# Varying a minibinder against a UPF0102 protein

The target is SAMN05216578_11261, a UPF0102 family protein from Gammaproteobacteria.

Target sequence: MVSGRRTLRQISGDQAERHAEQLLLGAGMRLLARNYRCKQGELDLVMRDADTVVFVEVRYRRRDLWGDAAETVDWRKQKRVIAAAHHYLLTHPHLANQPCRFDVIAAIGDPADPASYRWLREAFTC

Starting minibinder, 84 residues: EAVRASDFSPEDKRKAYRQASFLMSIRLRRNGKTGENRREAAAFLDAVARLLEGRTVEEAARRSSPETARRANGFLLRFRRSIQ

Predicted complex (target, then binder):
């Protein structure tokens, strides 16, 4: 199906995910998983912040003419993320007694520019 | 160490209880929804609720068990750290 060719948007999205990961690692978090997928949904990044399991959605938009990507609300996407988090914790029992939260990292414009990124701690709840 | 209800805003209390519920749903899914497991989950959630309303760990323990109250207290201490 996919020929392996990537568009400029896919390349920028991949860069945004890598940058978001580095931002979170620099903040002292540890990486648990990238691009976790299950039937109910997907998780861009799963991180550990001390005892807390943090599920991170990375949003990238090249647009400089529109509003903030961080303000885009899609409750159906949120439900899928929560369902995927449920599945992740189900299969990782050593994490199942720890608090969790859902963060968003939003990037608008140049994915290589740190100023393009906003980290929204606890952007939604389960 | 004992959690204090005054450590949490009303909004944070709601979030803590929802997370506790989320974790109990995972535990029931993993261990099975037997009558015993459902009663344990309910006891844990009750202990969380009592501590959030300002009851002591000892008071919560009398409603279920010292172990359940200790687990609820530990969860809330970890939750408190997560919001700081």
């Amino acid at each position: 199906m996919v020929s392996g060719r990537r568009t400029l948007r896919q390349i920028s999205g991949d860069q945004a995910e890598r940058h978001a990961e580095q931002l979170l690692l620099g903040a002292g978090m540890r990486l648990l998983a990238r691009n976790y997928r299950c039937k109910q949904g997907e998780l861009d990044l799963v991180m550990r912040d001390a005892d807390t399991v943090v599920f991170v959605e990375v949003r990238y938009r090249r647009r400089d003419l529109w509003g903030d990507a961080a303000e885009t609300v899609d409750w159906r996407k949120q439900k899928r993320v929560i369902a995927a988090a449920h599945h992740y914790l189900l299969t990782h029992p050593h994490l199942a007694n720890q608090p969790c939260r859902f963060d968003v990292i939003a990037a608008i414009g140049d994915p290589a520019d740190p100023a393009s990124y906003r980290w929204l701690r606890e952007a939604f709840t389960c | 160490e004992a959690v204090r209800a005054s450590d949490f805003s009303p909004e944070d209390k709601r979030k803590a209880y929802r997370q506790a519920s989320f974790l109990m749903s995972i535990r029931l899914r993993r261990n099975g929804k037997t009558g015993e497991n459902r009663r344990e989950a309910a006891a844990f959630l009750d202990a969380v609720a009592r501590l959030l309303e300002g009851r002591t760990v000892e008071e919560a323990a009398r409603r279920s068990s010292p172990e359940t109250a200790r687990r609820a207290n530990g969860f809330l201490l970890r939750f408190r750290r997560s919001i700081q």

The site includes a largely hydrophobic helix face (Ala85, His86, Leu89, Leu90), a loop running into a strand (Ala96 to Cys100), the acidic Asp51 and Glu122, and the terminal Cys126. Binder helix 1 lies against the helix face and reaches the chain's end, while helix 4 meets the target around Pro99 and Asp51.

All structures and outcomes here are predicted by a model, with no binding measured. Each mutant is compared with the baseline, the best design up to that point.

## 1. Arg18Ile

Arg18Ile is a far poorer predicted binder than the starting design. Binder Arg18, on helix 1, hydrogen-bonds to the backbone of target Cys126, and the mutant cannot be placed reliably. Isoleucine is shorter and has no side-chain donor, so it probably loses this hold on the target's terminus.

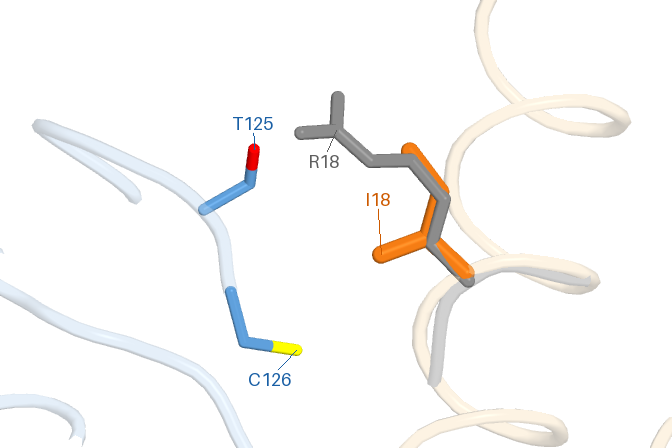
Arg18Ile overlaid on the baseline pose, with the old side chain gray, the new one orange, and target Thr125 and Cys126 blue. In every panel, a dashed line is a polar contact in that particular model; the text goes by what most predictions agree on, which may be fewer bonds.

## 2. Gln19Val/Phe22Leu

With Gln19Val/Phe22Leu, predicted affinity falls sharply. On binder helix 1, Gln19 hydrogen-bonds to the backbone of target Cys100, while binder Phe22 nestles among target Ala85, His86, Leu89, Cys100 and Cys126. No dependable complex emerges. Valine cannot make that bond and leucine fills less space than the ring, so either or both could be responsible.

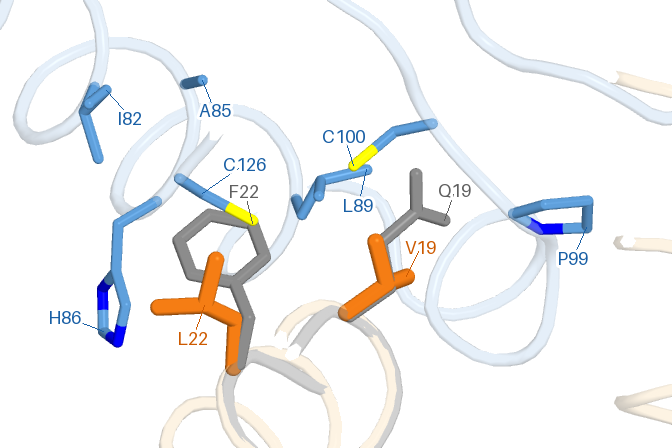
Gln19Val/Phe22Leu overlaid on the baseline pose near target His86, Pro99, Cys100 and Cys126.

## 3. Arg29Met

Arg29Met lowers predicted affinity. Binder Arg29, farther along helix 1, rests against target His86 and Leu90. Methionine might seem suited to these neighbours, but the mutant's placement is uncertain, leaving no new contacts to explain the loss.

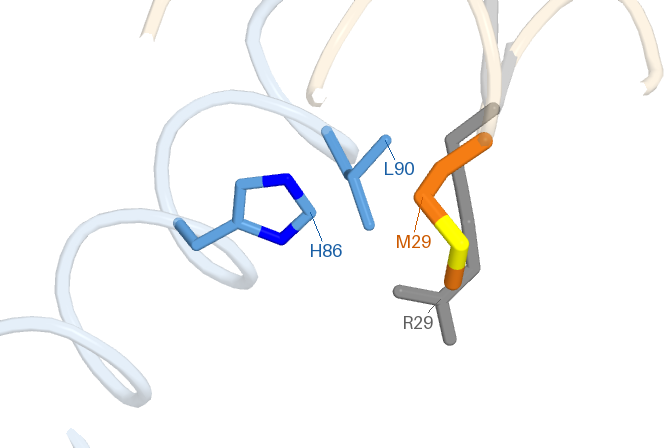
Arg29Met beside target His86 and Leu90.

## 4. Phe75Leu

Phe75Leu leaves predicted affinity about level and is not kept. Binder Phe75, on helix 4, lies against target Pro99, whereas leucine only grazes target Asn97, Gln98 and Pro99. Binder Ser82 also loses contact with target Thr52. A smaller hydrophobic residue appears tolerable here despite the looser fit.

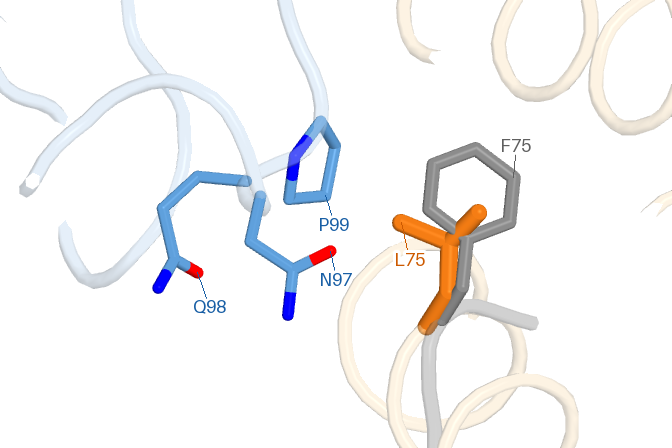
Phe75Leu beside target Asn97, Gln98 and Pro99.

## 5. Ile26Thr/Arg71Gln

The double mutant Ile26Thr/Arg71Gln is a much poorer predicted binder. Binder Ile26, on helix 1, covers target His86, Leu89 and Leu90, while binder Arg71, on helix 4, merely brushes target Asn97. The mutant has no trustworthy pose. A hydroxyl facing the leucines is a plausible cause, although the two mutations are not tested separately.

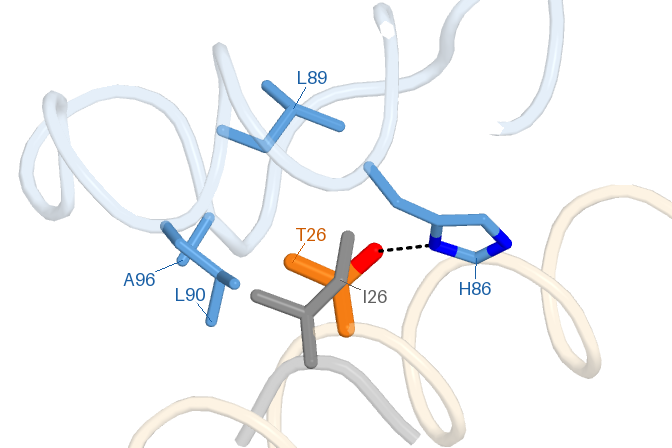
Ile26Thr near target His86, Leu89, Leu90 and Ala96.

## 6. Phe22Tyr/Leu23Ile

Phe22Tyr/Leu23Ile brings a large fall in predicted affinity. In the baseline, binder Phe22 occupies a mostly nonpolar pocket and its neighbour Leu23 touches target Asn97. The model cannot settle on an arrangement for the mutant. Tyrosine's hydroxyl may fit the pocket badly, or branched isoleucine may disturb helix 1, and the pair cannot distinguish these explanations.

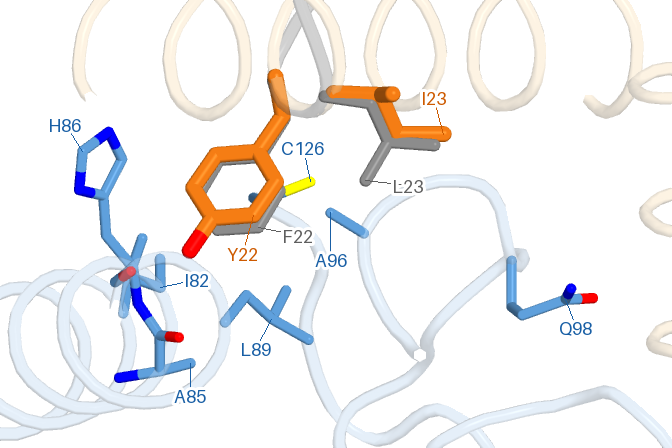
Phe22Tyr/Leu23Ile overlaid on the baseline pose near target Ala85, His86, Leu89 and Ala96.

## 7. Gln19Asn/Arg81Gln

Gln19Asn/Arg81Gln is a better predicted binder and replaces the starting design as the baseline. Binder Asn19 keeps the hydrogen bond to the backbone of target Cys100 and shifts its packing from that residue to target Pro99. On binder helix 4, Gln81 gives up arginine's salt bridge to target Asp51 and makes no lasting contact.

Elsewhere, binder Arg78 trades packing against target Asp51 for Gln98, binder Phe79 meets target Pro99, and binder Ser82 gains a backbone hydrogen bond to target Arg101. Binder Lys15 loses its salt bridge to target Glu122. The shorter amide may let the binder sit better against the loop, but neither mutation can be credited alone.

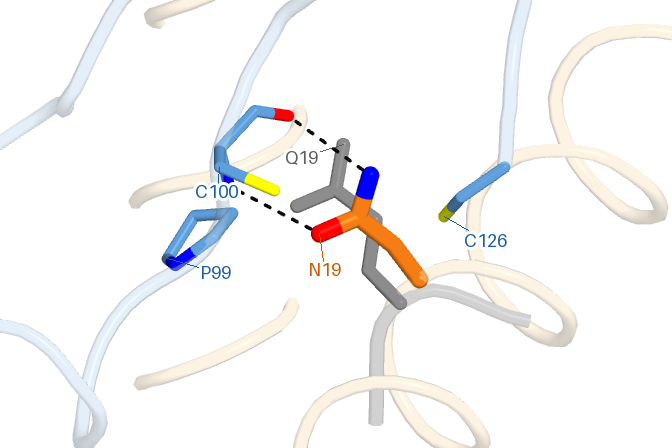
Gln19Asn beside target Pro99, Cys100 and Cys126.

## 8. Phe22Gln

With Phe22Gln, predicted affinity falls steeply. The binder's ring in this baseline is surrounded by target Ile82, Ala85, His86, Cys100 and Cys126, and the mutant yields no credible bound structure. A flexible polar amide probably cannot replace the broad nonpolar surface of phenylalanine.

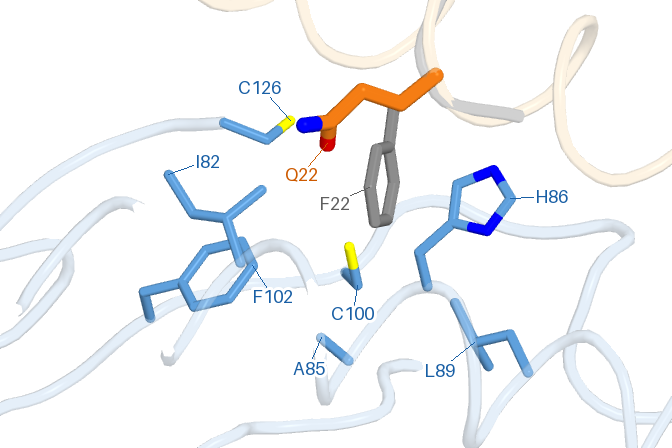
Phe22Gln overlaid on the baseline pose among target Ile82, Ala85, His86, Cys100 and Cys126.

## 9. Phe22Asp

Phe22Asp makes a far poorer predicted binder, again without a reliable pose. Aspartate would leave much of the same pocket empty and bury a charge, which is costly because it must shed water. Both single mutations at binder position 22 point to a need for hydrophobic bulk.

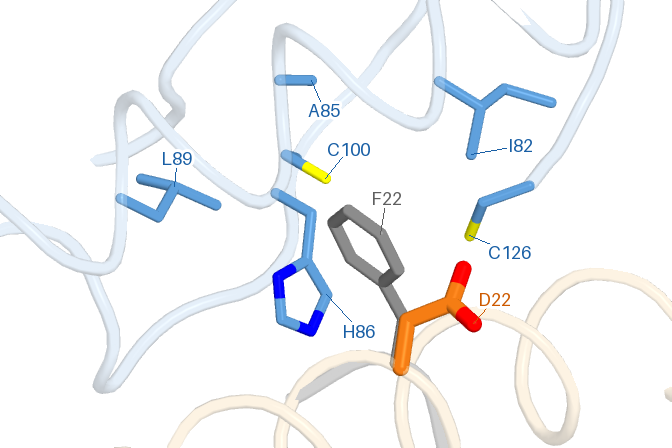
Phe22Asp overlaid on the baseline pose among target Ile82, Ala85, His86, Leu89 and Cys100.

## 10. Arg29Val

For Arg29Val, predicted affinity falls. Binder Arg29 spans target His86 and Leu90, but valine reaches only Leu90. Binder Ser25 also loses its hydrogen bond to target His86, and binder Asn19 moves its packing from target Pro99 to Cys100. Since the longer methionine also does worse, arginine's charged tip may matter along with its reach.

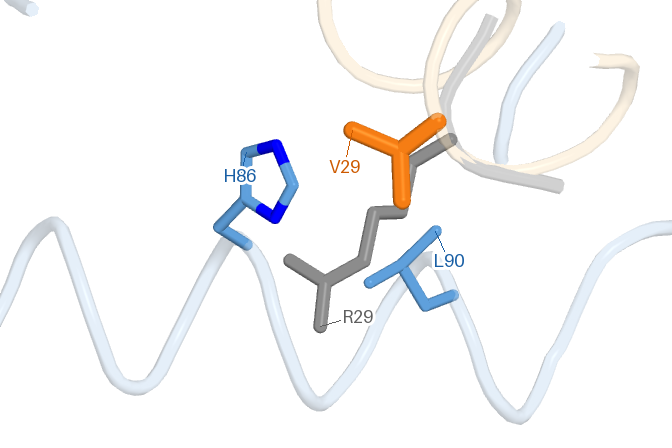
Arg29Val beside target His86 and Leu90.

## 11. Ser25His

Ser25His is a much poorer predicted binder. On binder helix 1, the serine hydrogen-bonds to target His86, whereas histidine simply leans against it. Binder Asn19 also loses contact with target Pro99. A new hydrogen bond from binder Arg18 to target Thr125 and renewed packing of binder Arg78 against target Asp51 do not compensate. A small hydrogen-bonding side chain seems to suit this spot better than a ring.

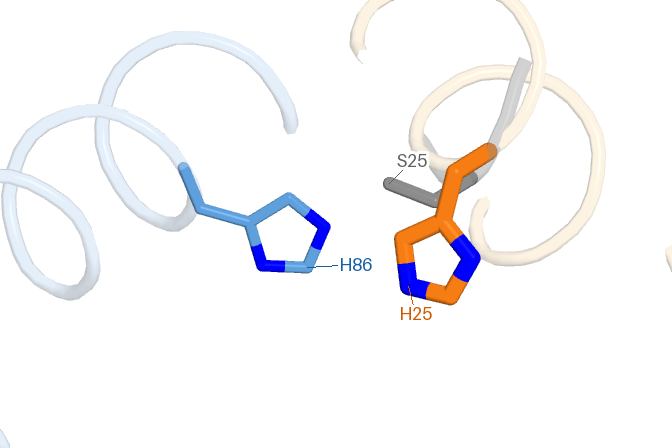
Ser25His beside target His86.

## 12. Asn19Ile

Asn19Ile greatly lowers predicted affinity. Binder Asn19 touches target Pro99 and bonds to the backbone of target Cys100; with isoleucine, the binder's position is unresolved. Glutamine and asparagine both supply that bond, while valine and isoleucine cannot, which suggests that the amide is the useful feature.

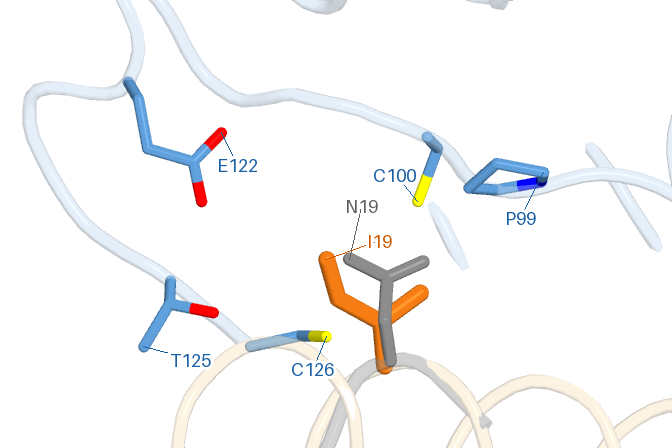
Asn19Ile overlaid on the baseline pose near target Pro99, Cys100 and Cys126.

## 13. Ser82Tyr

With Ser82Tyr, the design becomes a far poorer predicted binder. Binder Ser82, near the end of helix 4, contacts target Thr52 and makes a backbone hydrogen bond to target Arg101. The mutant gives no convincing complex. Tyrosine may be too bulky for a place where the chains approach so closely.

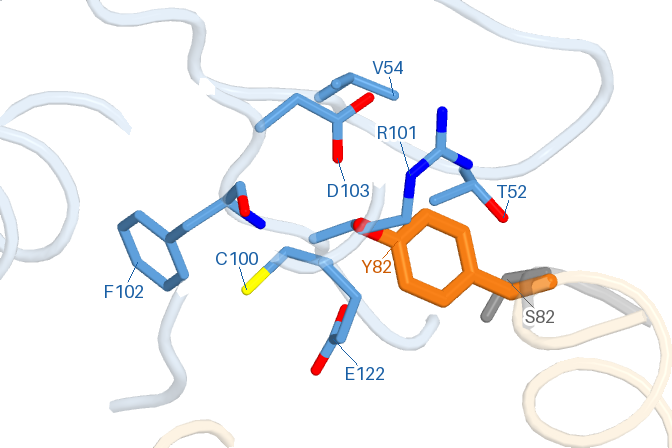
Ser82Tyr overlaid on the baseline pose near target Thr52, Val54, Arg101 and Asp103.

## 14. Ile26Val

Ile26Val raises predicted affinity and joins the baseline. Binder Val26 retains isoleucine's contacts with target His86, Leu89 and Leu90. Binder Arg78 regains packing against target Asp51, while binder Asn19 loses target Pro99 and binder Ser82 loses its bond to target Arg101. These exchanges do not clearly explain the gain, though a slightly smaller, still nonpolar residue may let the helices fit more comfortably.

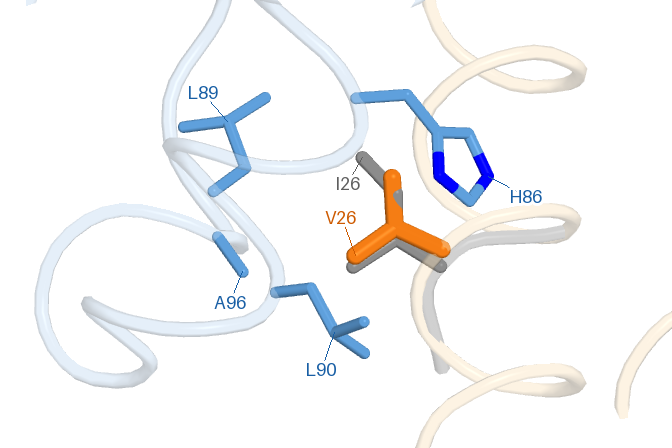
Ile26Val near target His86, Leu89, Leu90 and Ala96.

## 15. Ile83Arg

Ile83Arg is a far better predicted binder and becomes the baseline. At the end of binder helix 4, isoleucine has no consistent contact with the target, whereas arginine forms a salt bridge with target Glu122. Its length and positive charge probably turn an idle position into an additional anchor.

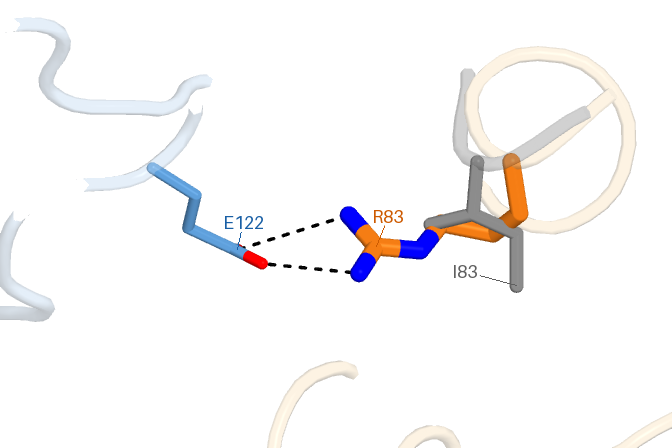
Ile83Arg beside target Glu122.

## 16. Phe75His

With Phe75His, predicted affinity falls a long way, so the baseline stands. Histidine touches target Pro99 just as phenylalanine does, but binder Leu23 loses contact with target Ala96, and binder Arg78 loses its hydrogen bond to the backbone of target Asn97. Given that leucine is tolerated in the starting design, polarity seems a likelier problem than reduced size.

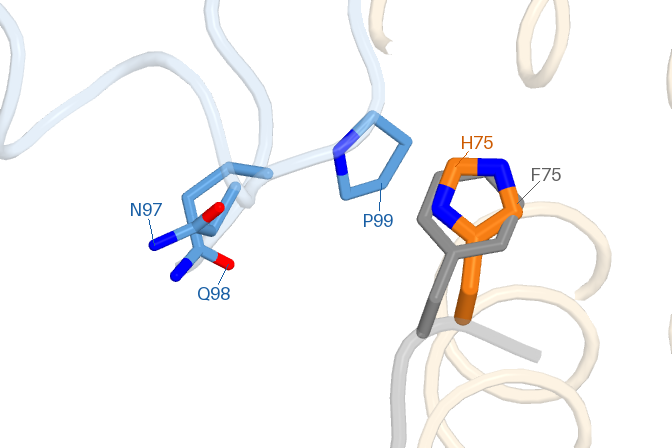
Phe75His beside target Asn97, Gln98 and Pro99.

## The resulting design

The best design is mutant 15, which carries Gln19Asn/Ile26Val/Arg81Gln/Ile83Arg. It is a far better predicted binder than the start, and its interface is modelled with confidence.

Final sequence: EAVRASDFSPEDKRKAYRNASFLMSVRLRRNGKTGENRREAAAFLDAVARLLEGRTVEEAARRSSPETARRANGFLLRFRQSRQ

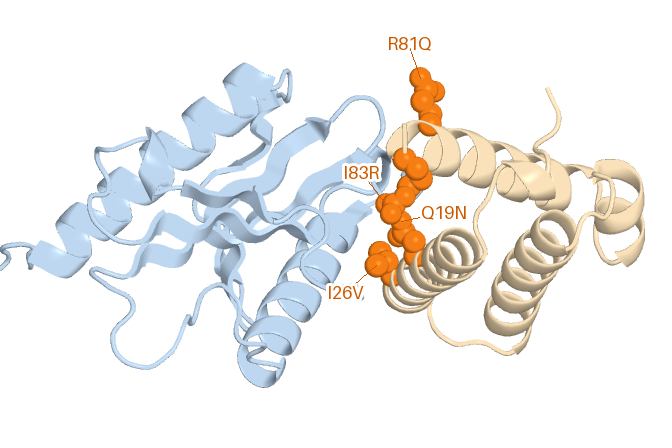
The whole final complex, with the target pale blue, the binder pale orange and side chains that differ from the start as orange spheres.

## What this target wants from a binder

On binder helix 1, the predictions favor a hydrophobic centre: phenylalanine at 22 in the pocket beside target Ala85 and Cys100, and a compact valine at 26 against target Leu89 and Leu90. Around it they favor polar binder residues: arginine at 18, an amide at 19 for the backbone of target Cys100, a small serine at 25 for target His86, and arginine at 29 across target His86 and Leu90.

On binder helix 4, they favor a nonpolar residue at 75 near target Pro99, a small one at 82, and especially arginine at 83 to pair with target Glu122. Binder Arg78 hydrogen-bonds to the target's loop but is never varied, and the salt bridge from binder position 81 appears dispensable, at least alongside Asn19.

The changes to avoid in the binder, by these predictions, are polar residues at 22 or 75 and possibly 26, nonpolar replacements at 18, 19 or 29, and bulky rings at 25 or 82.